Student: How does a nanobody grip a site where leucines and a phenylalanine lie among acidic and basic side chains? The target is an HTH araC/xylS-type domain-containing protein from an Alteromonas species.

Target sequence: MARPKRFNTAQDFELQLSRIIEGLIDYHSRLPELERKDIQVAQIAEKLGVSINTLRRWCQEFSGVSAREFLAIYRVEKAKLLLKSGFKSSDVAHQLAFTEHKTFSALFKRHAHKTPSNFANYLFSAETSFLLSTRNYKAIKCLE

Starting nanobody: EVQLVESGGGLVQAGGSLRLSCVASGIDIINQILAWYRQPPGNERDWVATIFRHITTYADSVKGRFTVSRDNAKNTLYLQMNSLEPEDTATYYCWDGDNNIWGQGTLVTVSS

Predicted structure:
């Protein structure tokens, strides 16, 4: 008897992974400062009810990126939208559950090729009416 | 299917107040980046306010008069508009930035 599949498509997996990540970000962002901790891949595996090795295998099979990279992409794409809305970089880092702003800045620069400050300044300097007219939510679209 | 439906628009005298609602279906709004825009007659769509969880930001023209909020249990985004001026006359739209989905709009007319 063949084992039932937990996920039928990459989109099913990526949707559930995103929902777990959203829940973890929400939970950690609301913790008091002294209790804040970086989100760990082990927590994602726990919410899925699987080992870290199984999660690694599923990420390779269904998304083509690691769970850590999926989390990074999700957070950076959210950050782009929030920065375009004029939120301060420090508030964005906090709301996306980063414990240190420098970790957020480094991750953001790796993916967007600008620091959060330069990204926000570029948008405001270039066109004030450009806010929220252009979206970059490729990571979110991968859930389709 | 994800849908946003605005309501609460109408005719109001200058100085008055209105509360607009945007009911979402097909998604849970709790973690979405949500915004209000408005399009005055014969003009382009202008940004009004954005909310993400508990943080908000506003266009300078509405600061202190408009308040964006949400009720997660009702899956609804609100815009409380106070001290309305004729310049606030517009069709108001809600927008989900994560899904790039717009509502159909609700017309607000502020008479002098």

Tutor: It has to cover the target's greasy L81, L82 and F87 while accommodating charges such as E22, D26, R30 and K78. All structures and binding outcomes here are computed predictions, with no laboratory measurement behind them. Numbering runs sequentially along each chain, not by an antibody scheme.

Student: The first candidate changes N to F at position 31 in CDR1 and I to M at position 55 in CDR2. What happens?

Tutor: The binder's N31 rests against target E22 and makes a backbone hydrogen bond to K78, while I55 touches target F87 and Q95. The candidate is predicted to improve binding and becomes the parent sequence. Those contacts persist as the pose shifts, with F31 adding target D26 and M55 adding target D91. Broader coverage probably helps, though neither edit can be credited alone.

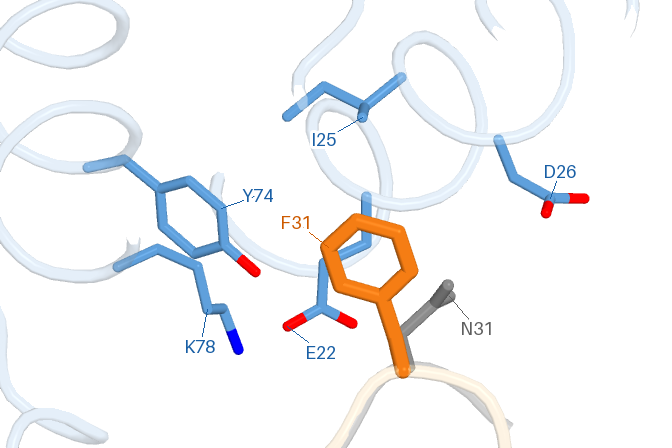
N to F at position 31, with the old side chain gray, the new one orange, and target E22, I25, D26, Y74 and K78 blue. These views use one predicted model apiece and draw its polar contacts as dashes; the description keeps to bonds found in a majority of the models.

Student: What about T to R at position 57, in CDR2?

Tutor: T57 lies against target S85 and F87. This candidate scores above the parent sequence, and the edit is kept. Arginine hydrogen-bonds to the backbone of target S85 and lies along G86 and F87. Its long stem and donor-rich tip plausibly suit a loop offering both a ring and backbone carbonyls.

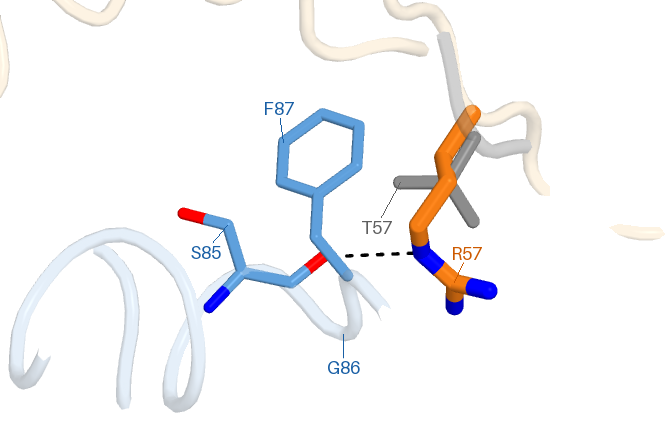
T to R at position 57, beside target S85, G86 and F87.

Student: And F to R at position 31 with R to L at position 57?

Tutor: F31 now touches target E22, I25 and D26, and R57 holds that loop. The candidate is predicted to bind far worse and is dropped. R31 loses target I25 and D26 and forms no salt bridge despite the nearby acids. Leucine's side chain cannot hydrogen-bond to target S85. Either edit could be responsible.

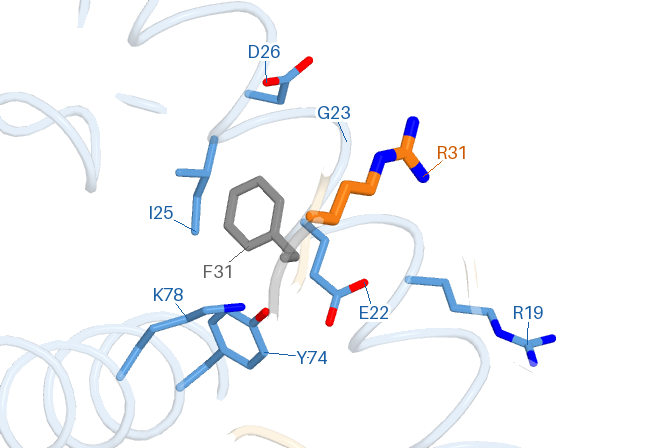
F to R at position 31, near target E22, I25, D26 and K78.

Student: In CDR3, what does D to W at position 98 do?

Tutor: D98 forms a salt bridge with target K78. Predicted binding is about unchanged, so aspartate stays. Tryptophan spreads over target Y74, E77, K78 and L81, and that packing may offset the lost charge pair.

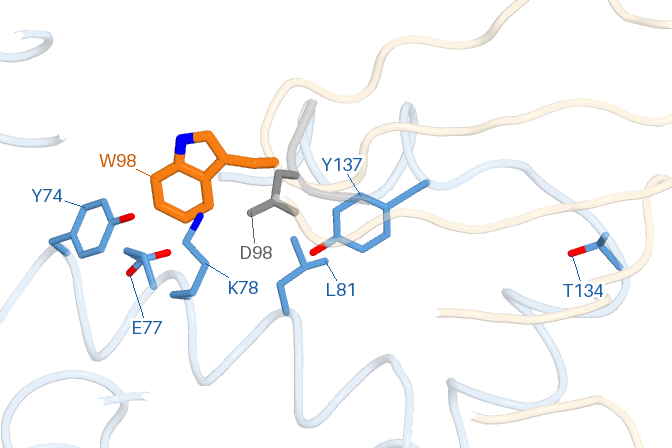
D to W at position 98, near target Y74, E77, K78 and L81.

Student: How about F to Y at position 31 with T to H at position 50?

Tutor: F31 sits on target E22, I25 and D26, and T50, in CDR2, touches target F87. Together the edits score far below the parent sequence, which stands. Y31 trades target I25 for G23, while H50 keeps target F87 and hydrogen-bonds to S85. These contacts don't explain so large a drop.

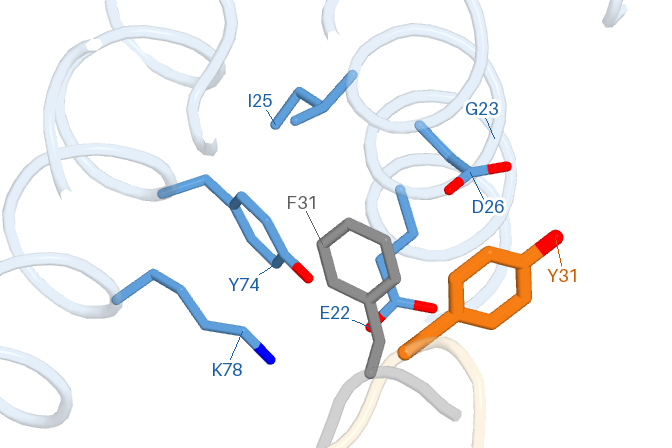
F to Y at position 31, near target E22, G23, I25 and D26.

Student: And F to H at position 31 alone?

Tutor: This replaces the same ring on target E22, I25 and D26. It scores about level, and phenylalanine remains. Histidine keeps E22, D26 and the backbone bond to target K78, but loses I25. A flat ring of similar size may be enough here, and the I25 contact looks dispensable.

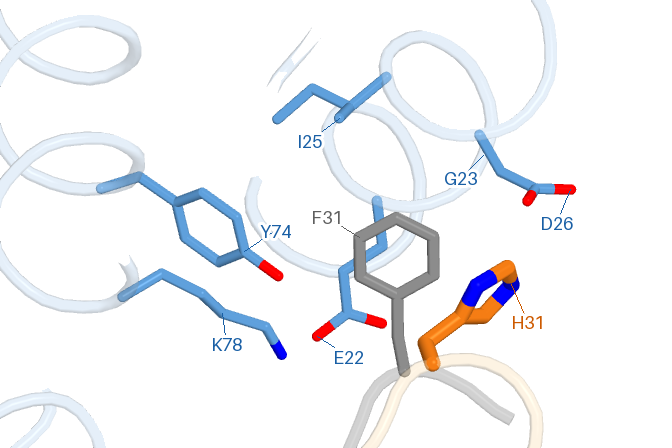
F to H at position 31, near target E22, I25, D26 and K78.

Student: What of I to D at position 27 in CDR1, with W to S at position 95 in CDR3?

Tutor: Neither old residue has a lasting target contact in the parent sequence. The candidate is predicted to bind about equally and isn't adopted. D27 gains a salt bridge to target R19, and S95 finds no partner. Meanwhile the binder's D98 loses its bridge to target K78, so gain and loss may cancel.

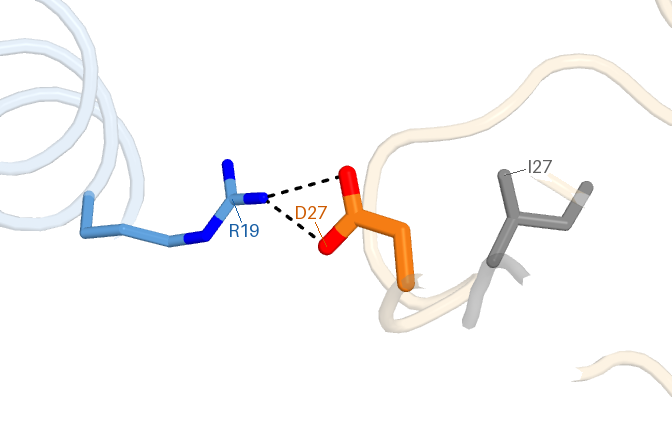
I to D at position 27, with target R19.

Student: Does N to H at position 99 matter?

Tutor: N99, in CDR3, makes no consistent contact with the target. The edit leaves predicted binding much the same and isn't kept. Histidine doesn't engage the target either, which probably explains it.

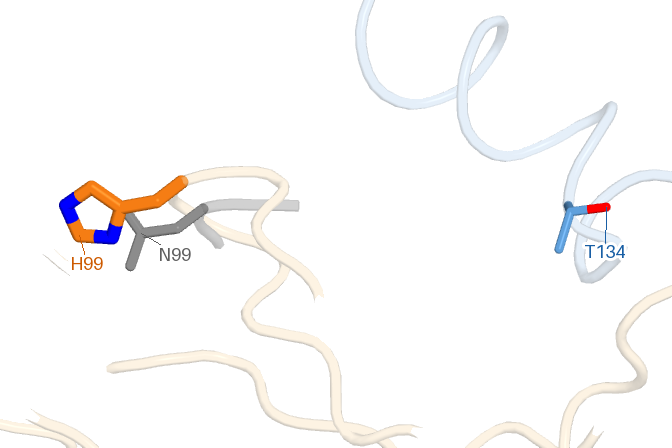
N to H at position 99, with target T134.

Student: What follows from I to G at position 33, in CDR1?

Tutor: I33 nestles among target K78, L81 and L82. The edit is predicted to impair binding severely, so isoleucine stays. Glycine only grazes L81. Removing the side chain likely leaves a gap over the two leucines and the lysine's hydrocarbon stem.

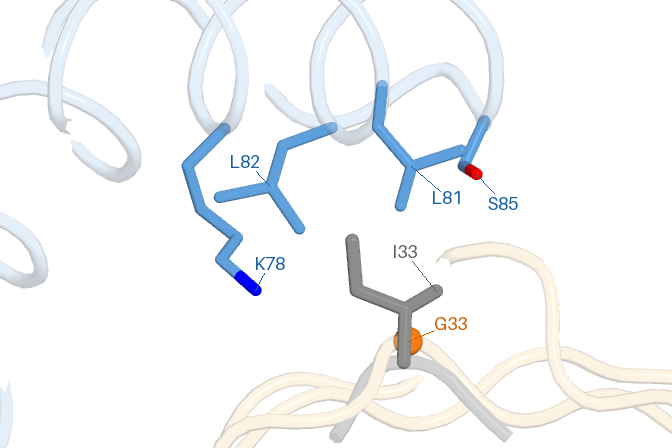
I to G at position 33, facing target K78, L81, L82 and S85.

Student: And H to E at position 54, in CDR2?

Tutor: H54 hydrogen-bonds to target Q95. This candidate is predicted to bind better and becomes the parent sequence. Glutamate exchanges that bond for a salt bridge with target R30. Since R30 also lies near the binder's R53, the new negative charge may ease repulsion between the two arginines.

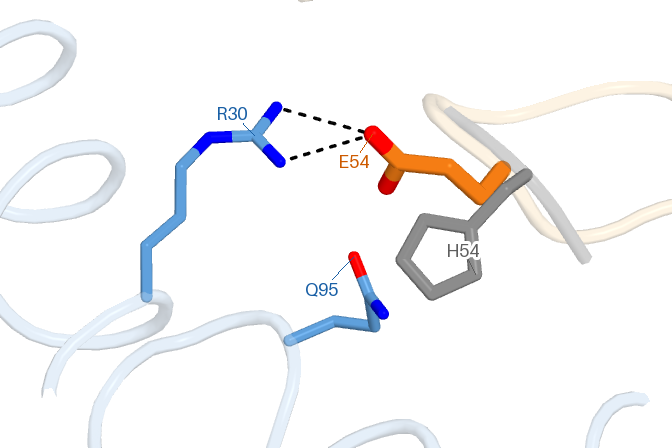
H to E at position 54, with target R30 and Q95.

Student: Next door, what about M to T at position 55 with T to K at position 56?

Tutor: M55 covers target F87, D91 and Q95, whereas T56 just brushes F87. The result scores far below the parent sequence and is discarded. T55 reaches only F87, and K56 remains peripheral. Losing methionine's reach is the likelier cause, although the added charge could contribute.

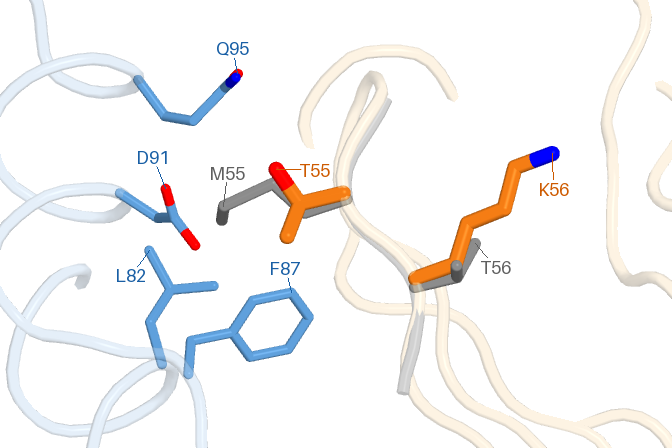
M to T at position 55 and T to K at position 56, near target L82, F87, D91 and Q95.

Student: What if F to Y at position 52 accompanies R to G at position 53?

Tutor: In CDR2, F52 presses on target K78 and L82. R53 forms a salt bridge with target D26 and hydrogen bonds with S29 and Q95. These edits are predicted to impair binding, and neither is kept. Y52 adds target Q95 and L96, but G53 has only a faint contact with Q95. The lost polar network probably outweighs the extra packing.

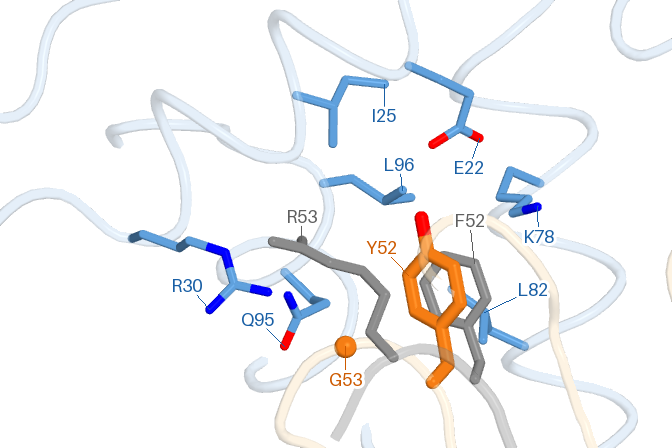
F to Y at position 52 and R to G at position 53, near target R30, K78, L82, Q95 and L96.

Student: How do R to S at position 57 and D to E at position 98 fare?

Tutor: R57 now bonds to the backbone of both target S85 and G86, and D98 pairs with target K78. The candidate scores below the parent sequence and is set aside. Serine retains target S85 and F87 but loses G86. E98 keeps the salt bridge yet approaches the target's negative E22. Reduced loop contact, repulsion or both could be the cause.

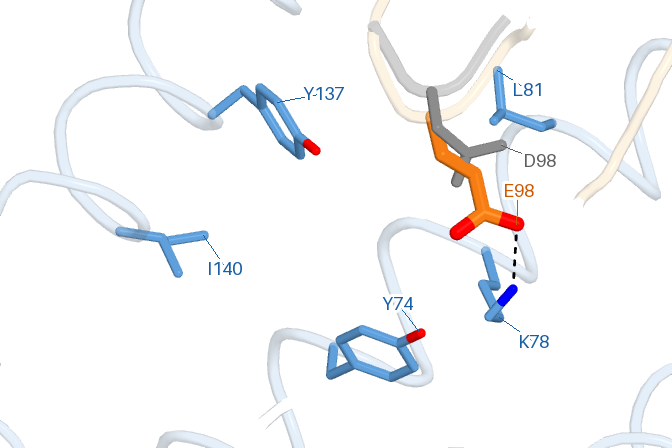
D to E at position 98, near target Y74, K78 and L81.

Student: And F to I at position 31 with D to G at position 98?

Tutor: F31 currently touches target E22 and I25, while D98 has its bridge to target K78. This pair is predicted to bind far worse and is rejected. I31 touches target E22 and D26, and G98 has no stable contact. Unlike tryptophan, glycine offers nothing in place of the bridge, but losing the ring at position 31 may matter too.

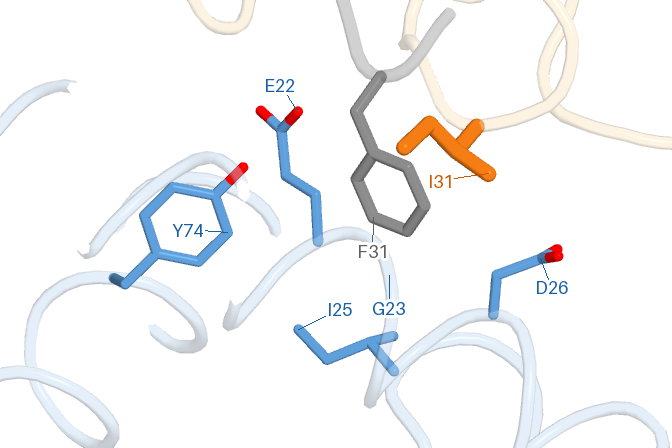
F to I at position 31, near target E22, I25 and D26.

Student: What does F to L at position 52 do?

Tutor: F52 spans target K78 and L82. The edit is predicted to impair binding, so phenylalanine stays. Leucine touches only L82, suggesting that a smaller aliphatic group cannot cover this patch as a ring does.

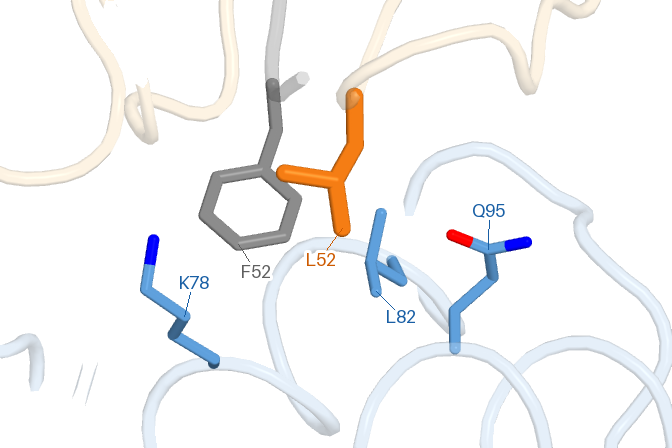
F to L at position 52, with target K78, L82 and Q95.

Student: Which design comes out best overall?

Tutor: The one carrying F31, E54, M55 and R57. It is predicted to bind far better than the start, with a confidently modelled interface.

Final nanobody: EVQLVESGGGLVQAGGSLRLSCVASGIDIIFQILAWYRQPPGNERDWVATIFREMTRYADSVKGRFTVSRDNAKNTLYLQMNSLEPEDTATYYCWDGDNNIWGQGTLVTVSS

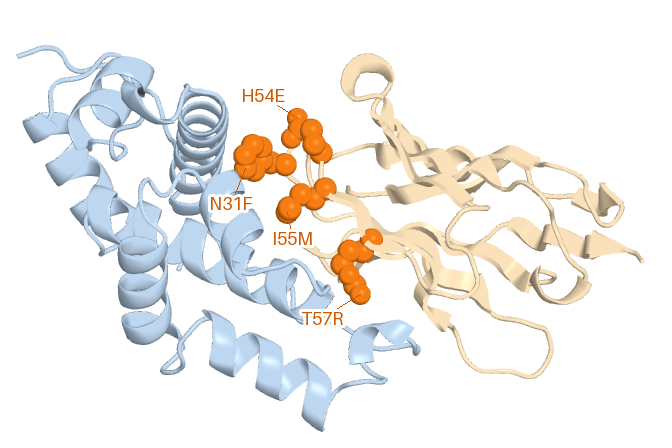
The whole final complex, with the target pale blue, the binder pale orange and side chains that differ from the start as orange spheres.

Student: So what does this target want from a binder?

Tutor: The predictions favor a hydrophobic centre, with binder I33 and an aromatic F52 over target K78 and L82, and a long M55 across target F87. Around it, they favor matched polar groups: R53 for target D26, S29 and Q95, E54 for target R30, and R57 for the target backbone at S85 and G86. Binder position 31 accepts phenylalanine or histidine, and position 98 either aspartate or tryptophan.

They argue against shrinking positions 33 and 52. Less certainly, because the edits concerned come in pairs, they disfavor shortening 53, 55 or 57, placing arginine, tyrosine or isoleucine at 31, and using histidine at 50 or glycine or glutamate at 98. Extra contacts alone do not ensure better predicted binding.